# Nanobody variants against the FAD assembly factor SdhE

The target is the FAD assembly factor SdhE from Anaplasmataceae.

Target sequence: MNELLVKRKKLLYRSLHRGCKEMDIILGNFASHYIHLLSSEDIDKYETIVSTNDHQLYKYIIGQDPIPQYLDNSIMKNIISFNESLVRSKLLA

Starting nanobody, numbered sequentially along the chain: QLQLVESGGGLVQAGGSMRLSCAASRNISLDVLGWHRQAPGKQRELVAKILLVSTDYADSVKGRFTISRDNTKNTVYLQMNSLKVEDTAVYYCAASVPLTGETYWGQGTQVTVSS

Modelled complex:
């Protein structure tokens, strides 16, 4: 089995099964949309983000706390942008 | 279905500039958009990619090419500067759909760089 394919499946599962509803929604939707379209480098960046404590991660995503350097990457920026788009879409629907 | 139509290709002198356009038949703001190229006898290669707010480029074009998009026009662009003979290829627009991962391709536009 392709190691990258297995890693994508594990990350998708972890994204959908967080410990809180907000993070299930944010990461679950992002991964459902994009996990199969991320490069191996992007997957590594995403794994670091997913491995972060939900309480801390939520604060970074909504802009309540500054993003630490080790999470300040293109995938984090994409997650924030996607979440803003998702919130707008749900409010308009 | 998604239809992609490239335009803007042609003949250009080395050192010159050219902008390619790719019109999409629907909103593509969430799609992963890319430009690929295929030179005669070579494999198709990724040139530039845009996902939401991030961009990525092949090393051979970094600093010379810029991918961008206008979501209000459902159009993605490739600005090509400082063109080289080795940039000669058929350029293809690609859009990969979120959720399904299905990729749609344009029919390609020829770019020929003469020395």
């Amino acid at each position: 089995m392709n190691e990258l394919l297995v890693k994508r499946k594990k990350l998708l599962y972890r994204s959908l099964h967080r410990g809180c509803k907000e993070m299930d929604i944010i990461l679950g939707n992002f991964a459902s949309h994009y996990i199969h379209l991320l490069s191996s480098e992007d997957i590594d960046k995403y794994e670091t983000i997913v491995s972060t404590n939900d309480h801390q991660l939520y604060k970074y995503i909504i802009g309540q706390d500054p993003i630490p350097q080790y999470l300040d990457n293109s995938i984090m920026k994409n997650i924030i942008s996607f979440n803003e788009s998702l919130v707008r879409s749900k409010l308009l629907a | 279905q998604l239809q992609l139509v490239e335009s803007g290709g042609g003949l250009v002198q080395a050192g010159g500039s050219m902008r390619l356009s790719c019109a999409a038949s629907r909103n593509i703001s969430l799609d992963v958009l890319g430009w690929h190229r295929q030179a005669p006898g070579k494999q198709r290669e990724l040139v530039a990619k845009i996902l939401l707010v991030s961009t990525d480029y092949a090393d051979s074009v970094k600093g010379r090419f810029t991918i961008s998009r206008d979501n209000t026009k459902n159009t993605v662009y490739l600005q090509m500067n400082s063109l080289k003979v080795e940039d000669t290829a058929v350029y293809y627009c690609a859009a990969s759909v979120p959720l399904t991962g299905e990729t749609y391709w344009g029919q390609g536009t020829q770019v020929t760089v003469s020395s």

None of these binders has been made or assayed, and all structures and binding effects are computed.

(1) L52F, in CDR2, is predicted to impair binding. Leu52 rests against target Tyr34, Asn78 and Phe82, and phenylalanine keeps these partners while also reaching Ser81. The contacts do not explain the loss, although the rigid ring may fit less well. The starting sequence remains the working design.

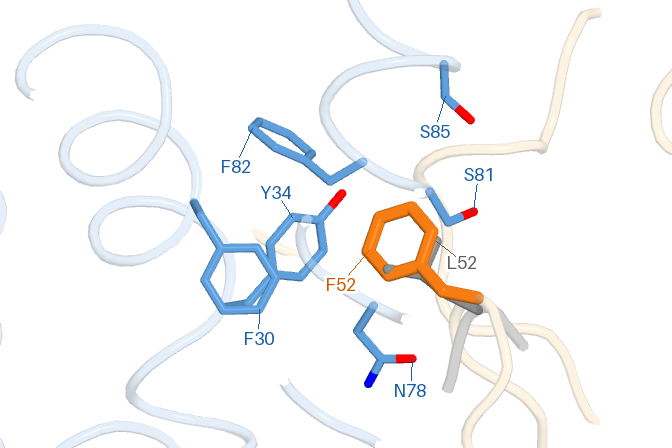
L52F beside target Tyr34, Asn78, Ser81 and Phe82, with the old side chain gray, the new one orange and target residues blue. Throughout, dashed lines are the polar contacts of just the one model drawn; the discussion ignores those that don't recur across predictions.

(2) The calculation strongly disfavors V53L. In CDR2, Val53 lies against target Lys77 and Ser81 and forms a backbone hydrogen bond to Asn78. The mutant cannot be placed reliably on the target, which suggests that this helix surface poorly accommodates the longer side chain. Valine stays.

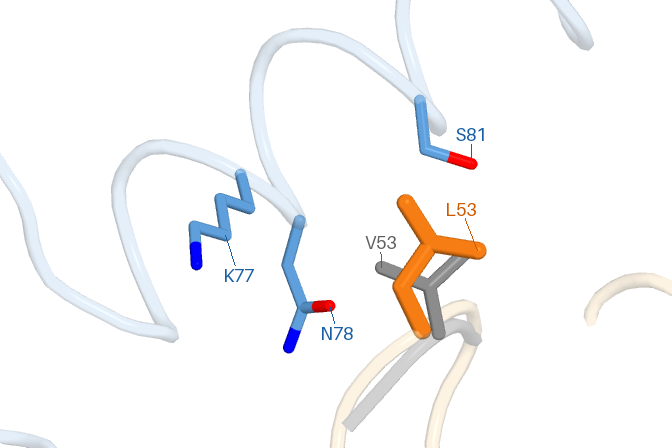
V53L with target Lys77, Asn78 and Ser81.

(3) S54T, also in CDR2, is predicted to improve binding. Serine hydrogen-bonds to target Asn78 through both backbone and side chain. Threonine keeps the side-chain bond and adds packing against target Ser74 and Asn78, plausibly through its extra methyl group, while binder Leu51 loses contact with target Tyr34. This mutant becomes the working design.

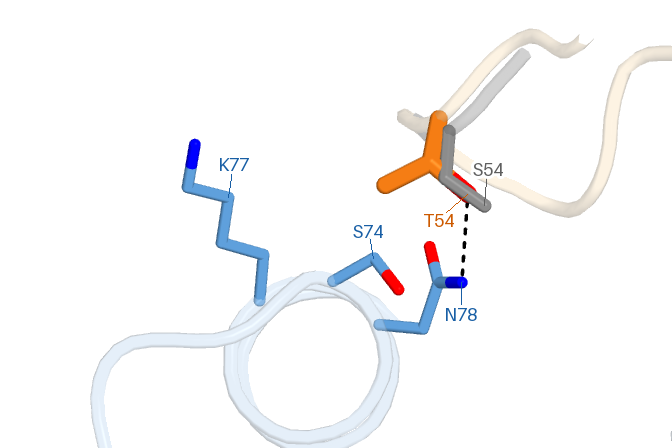
S54T with target Ser74, Lys77 and Asn78.

(4) T54E is predicted to destabilize the complex severely. Threonine fits against target Ser74 and Asn78, whereas the glutamate mutant has no dependable binding mode. A long, charged side chain is probably hard to house where a short hydroxyl-bearing one sat. The change is dropped.

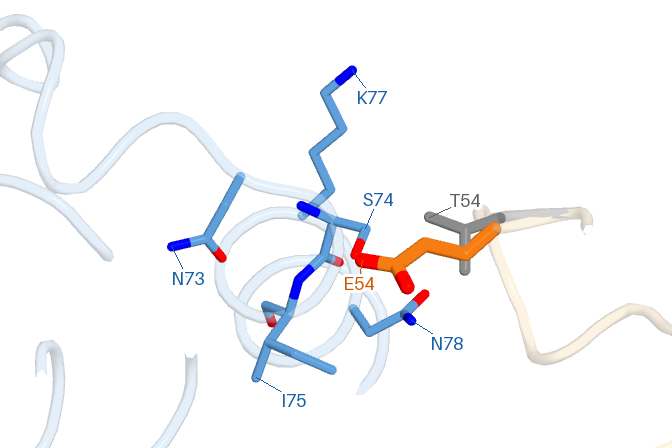
T54E laid onto the earlier design's pose, near target Ser74, Lys77 and Asn78.

(5) P98N, in CDR3, is predicted to be deleterious. Proline contacts target His33 and Tyr34; asparagine instead touches His33, His36 and Leu37 and hydrogen-bonds to the backbone of target Ser32. Binder Leu99 loses its main-chain hydrogen bond with target His33, so proline may help hold the loop in register. Pro98 is retained.

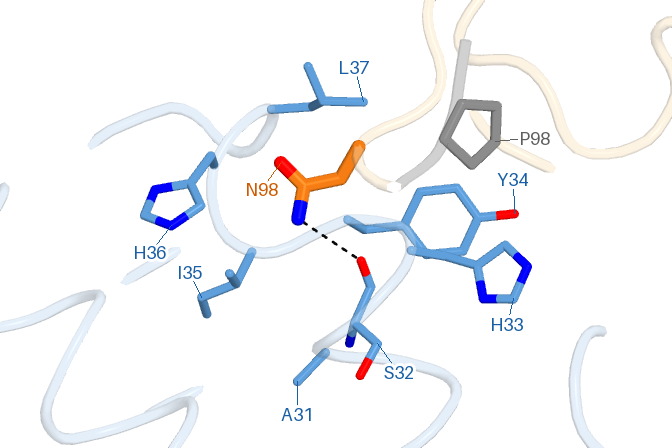
P98N with target Ser32, His33, Tyr34, His36 and Leu37.

(6) L30M+L51H+L99S, spanning all three CDRs, is predicted to impair binding greatly. In the working design, Leu30 engages target Tyr34 and Phe82, Leu51 engages target Asn78, and Leu99 lies against target Ser32 and His33. The mutant yields no trustworthy complex and is set aside. Lost nonpolar packing may contribute, but no single change can be blamed.

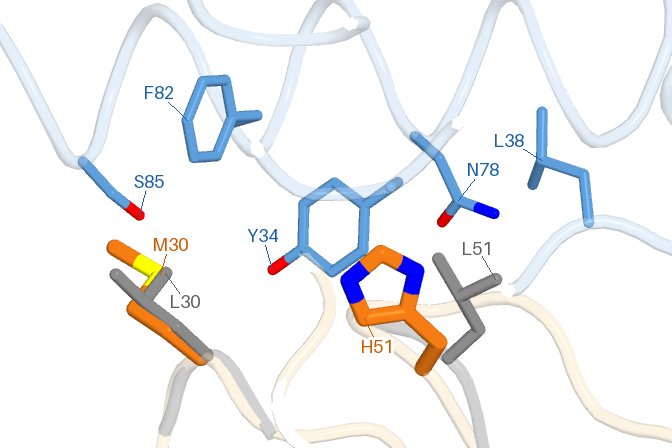
L30M and L51H laid onto the earlier design's pose, near target Tyr34, Leu38, Asn78 and Phe82.

(7) L51F+V53D+L99D is strongly disfavored by the calculation and is not kept. The changes replace aliphatic residues that meet target Lys77, Asn78 and Ser81 from CDR2, and target Ser32 and His33 from CDR3. The mutant's placement is uncertain. Burying carboxylates could be costly, as could the larger ring, but these effects cannot be separated.

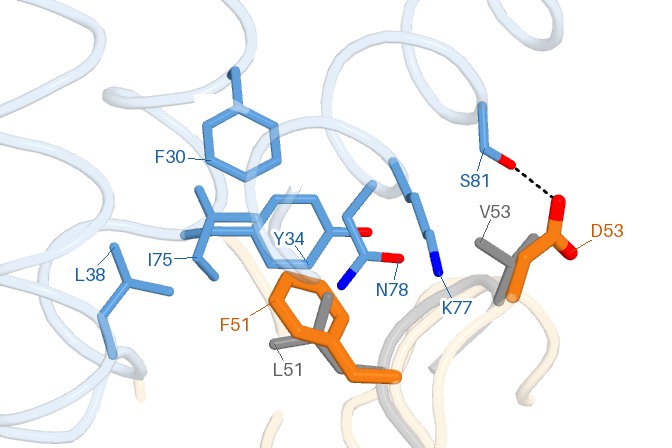
L51F and V53D with target Tyr34, Leu38, Lys77, Asn78 and Ser81.

(8) L30H+T54S+S96T is predicted to stabilize the complex. In CDR1, His30 preserves leucine's backbone hydrogen bond to target Tyr34 and its contact with Phe82, and its polar ring adds a hydrogen bond to target Ser85. Binder Ser54 still bonds to target Asn78 but gives up threonine's packing, and Thr96 in CDR3 touches target Leu37 as serine did. Binder Leu51 shifts from target Asn78 to Tyr34, and binder Val53 leaves target Ser81. The new hydrogen bond is a plausible source of the gain, though this mutant does not isolate it. All three changes enter the working design.

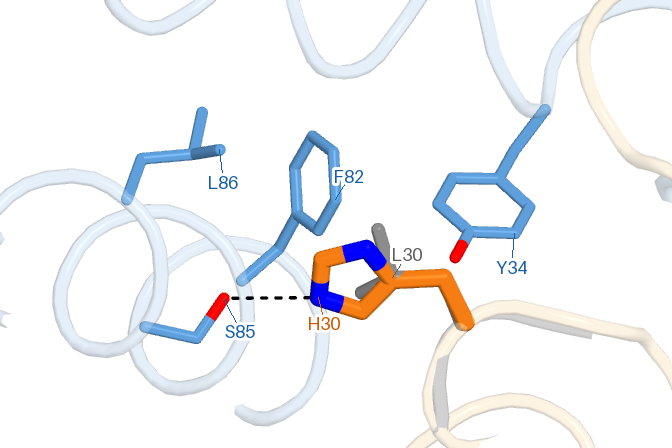
L30H with target Tyr34, Phe82, Ser85 and Leu86.

(9) L51M is predicted to be beneficial. Leu51 in CDR2 touches only target Tyr34, while methionine extends to Leu37 and Leu38 as well and makes a backbone hydrogen bond to target Asn78. Its flexible, unbranched chain appears to fill this hydrophobic patch more completely. Met51 is carried forward.

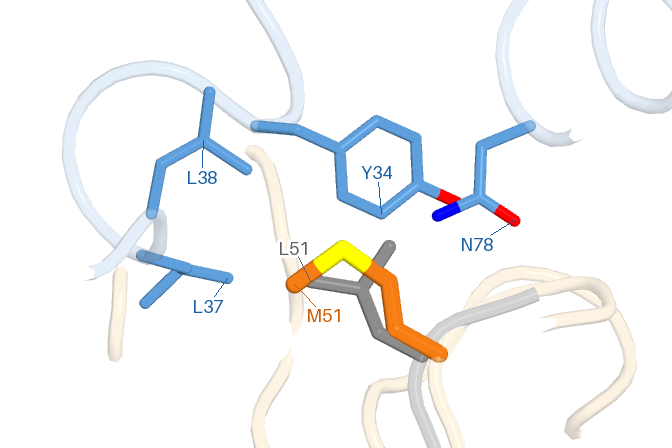
L51M with target Tyr34, Leu37, Leu38 and Asn78.

(10) With T96Y, binding is predicted to be impaired. Tyrosine keeps the CDR3 contact with target Leu37 and adds a hydrogen bond to target His36. However, binder Val32 loses target Tyr34, and binder Met51 loses both target Leu38 and its bond to Asn78. The bulky ring seems to disturb its neighbors, and Thr96 stays.

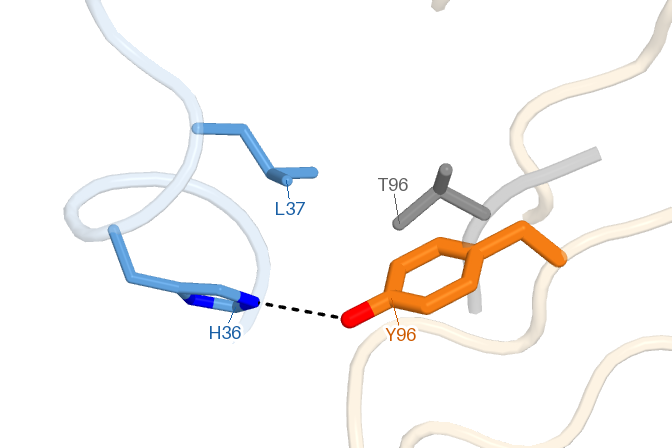
T96Y with target His36 and Leu37.

(11) H30W+S54Y+L99S is predicted to be highly deleterious. The replaced residues supply hydrogen bonds to target Tyr34, Ser85 and Asn78 and packing against Phe82 and His33. No reliable arrangement emerges for the mutant, so added bulk at binder positions 30 and 54 cannot be distinguished from lost packing at 99. The working design is unchanged.

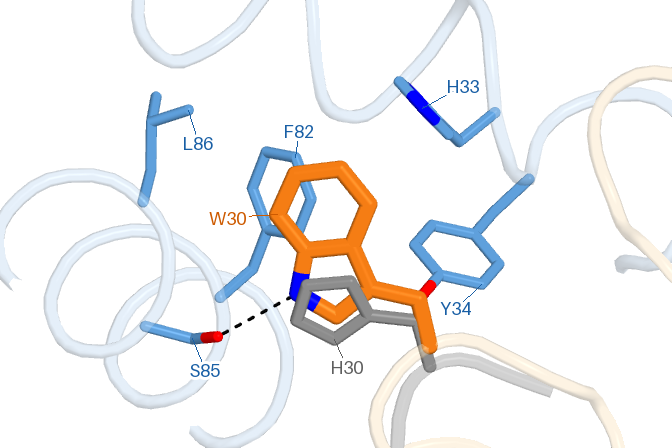
H30W with target His33, Tyr34, Phe82, Ser85 and Leu86.

(12) H30Y is predicted to destabilize the complex markedly. Tyrosine retains the contacts with target Tyr34 and Phe82 but touches Ser85 without hydrogen-bonding to it, perhaps because its hydroxyl lies too far out. Binder Met51 and Val53 also lose packing against target Leu37 and Asn78, respectively. Histidine is kept.

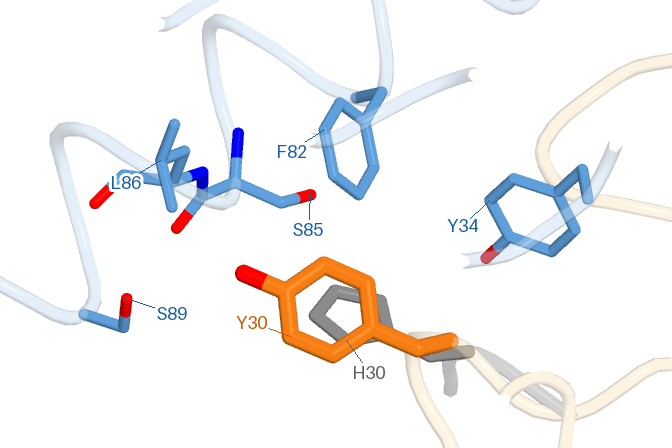
H30Y with target Tyr34, Phe82, Ser85 and Leu86.

(13) H30W alone is predicted to be neutral. Like histidine, tryptophan has a ring NH and hydrogen-bonds to target Ser85. It keeps the contacts with target Tyr34 and Phe82 and adds His33 and Leu86 without evident benefit, so His30 remains. Bulk is therefore tolerated here, and the loss in mutant 11 probably involves its other changes.

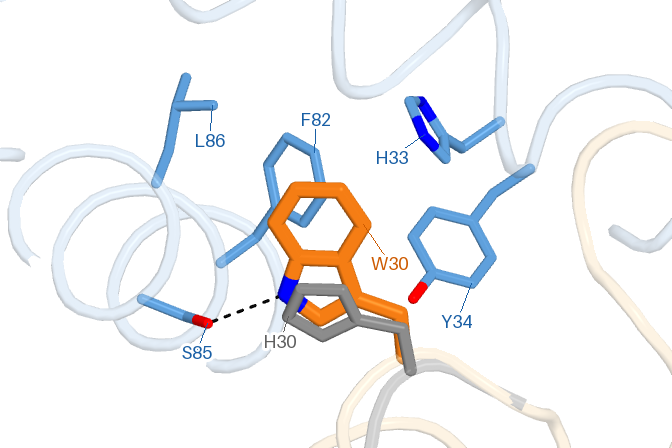
H30W beside target His33, Tyr34, Phe82, Ser85 and Leu86.

(14) The reversion H30L is disfavored by the calculation. Leucine maintains the contacts with target Tyr34 and Phe82, but its side chain cannot hydrogen-bond to Ser85, and binder Met51 loses target Leu37. This comparison isolates an advantage for His30, which is retained, and supports its contribution to mutant 8.

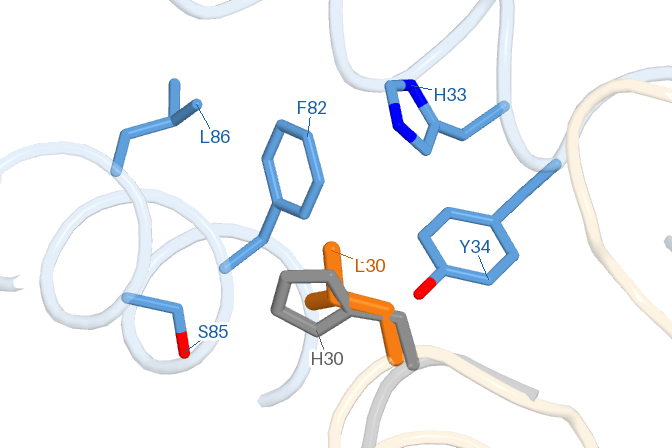
H30L with target Tyr34, Phe82 and Ser85.

(15) S54L is predicted to impair binding sharply. Leucine keeps the backbone hydrogen bond to target Asn78 but lacks the one made by serine's hydroxyl. Binder Thr96 also loses target Leu37, while binder Leu99 gains target Ser32. Together with the threonine and glutamate mutants, this suggests that position 54 needs a small hydroxyl-bearing residue. Serine stays.

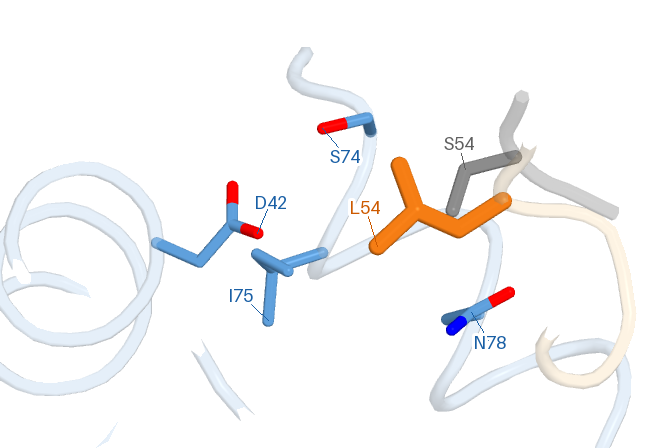
S54L with target Asp42, Ser74, Ile75 and Asn78.

(16) M51V is predicted to be strongly deleterious. Valine holds on to target Tyr34 and the backbone bond to Asn78 but no longer reaches Leu37 or Leu38, presumably because it is too short. New contacts of binder Val32 with target Leu37 and binder Leu99 with target Ser32 do not compensate, and methionine is kept.

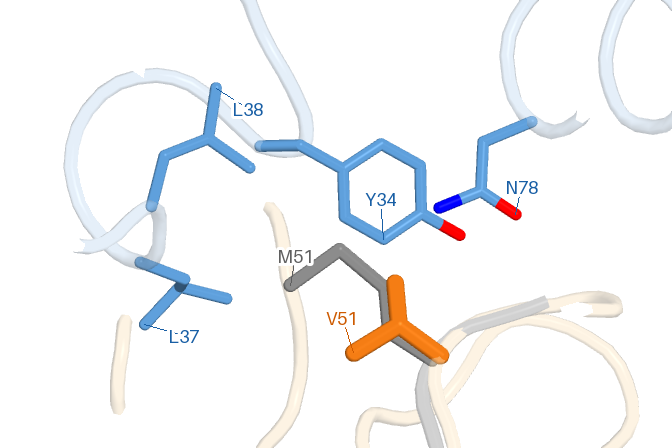
M51V with target Tyr34, Leu37, Leu38 and Asn78.

(17) L52I is predicted to destabilize the complex. Like phenylalanine, isoleucine adds target Ser81 to the existing contacts with Tyr34, Asn78 and Phe82. Neighboring binder Met51 gains target Phe30 but loses Leu37 and its bond to Asn78. Side-chain shape appears to matter here beyond hydrophobicity, and Leu52 remains.

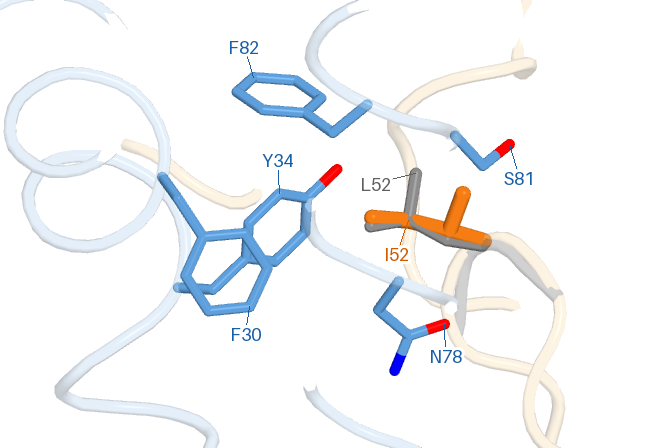
L52I with target Phe30, Tyr34, Asn78, Ser81 and Phe82.

(18) The calculation heavily disfavors M51N. Methionine covers target Tyr34, Leu37 and Leu38, whereas the asparagine mutant has no well-defined position on the target. A short, polar amide is probably a poor match for this nonpolar patch, and the change is discarded.

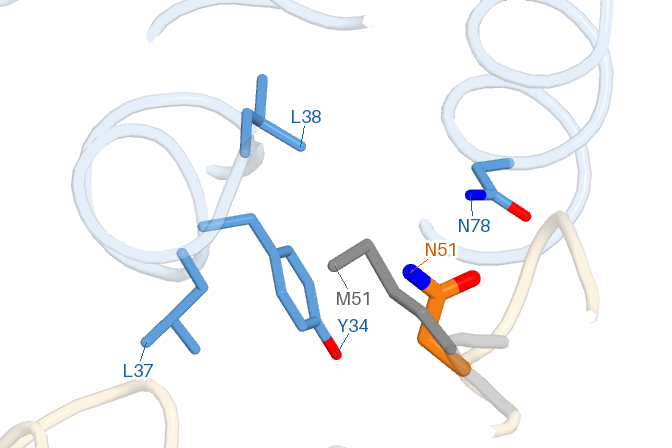
M51N laid onto the earlier design's pose, near target Tyr34, Leu37, Leu38 and Asn78.

(19) L99V is predicted to leave binding essentially unchanged. Both side chains rest against target His33, so a smaller aliphatic residue seems sufficient at this CDR3 position. The working design keeps Leu99.

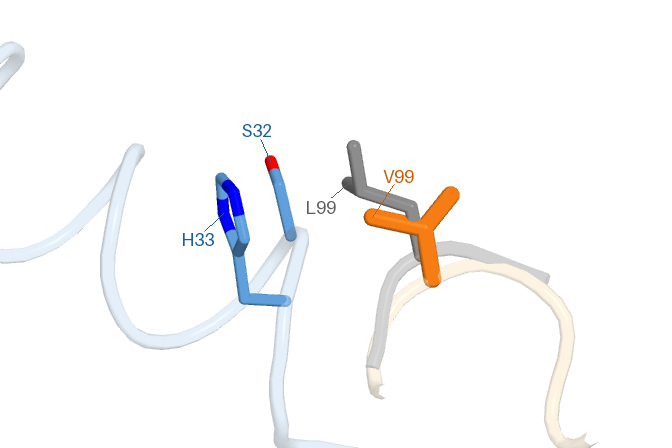
L99V with target Ser32 and His33.

The best design overall is mutant 9, which differs from the start by L30H+L51M+S96T. It is predicted to bind far better than the starting nanobody, and its interface is modelled with confidence.

Final sequence: QLQLVESGGGLVQAGGSMRLSCAASRNISHDVLGWHRQAPGKQRELVAKIMLVSTDYADSVKGRFTISRDNTKNTVYLQMNSLKVEDTAVYYCAATVPLTGETYWGQGTQVTVSS

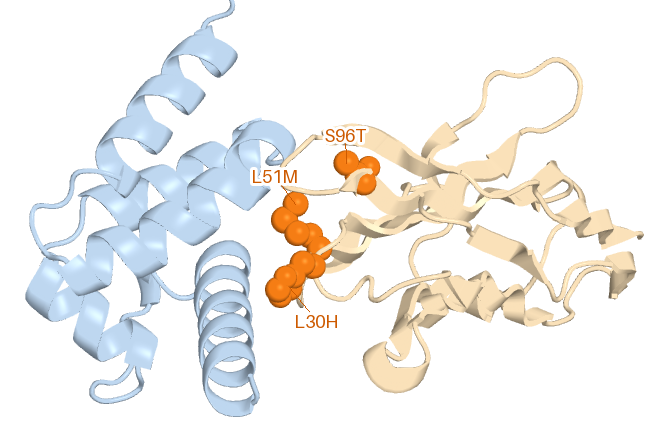
The final complex, with the target pale blue, the binder pale orange and the side chains that differ from the start as orange spheres.

The predictions favor a binder that covers the target's nonpolar surface at Tyr34, Leu37, Leu38 and Phe82 while hydrogen-bonding to Asn78 and Ser85. The binder's CDR2 carries much of this interface. It does best with long, flexible methionine at 51, leucine at 52, compact valine at 53, and serine or threonine at 54, with threonine ahead in the only direct comparison. In CDR1, position 30 favors a ring that can hydrogen-bond to target Ser85, either histidine or tryptophan. In CDR3, proline is preferred to asparagine at 98, and leucine and valine serve about equally at 99. Threonine is accommodated at 96, although its advantage over serine is not established separately.

The calculations argue against short or polar replacements at binder position 51, larger residues at 53 and 54, phenylalanine or isoleucine at 52, tyrosine or leucine at 30, and tyrosine at 96. Added contacts alone do not assure better predicted binding, particularly when neighboring residues lose their own packing or hydrogen bonds.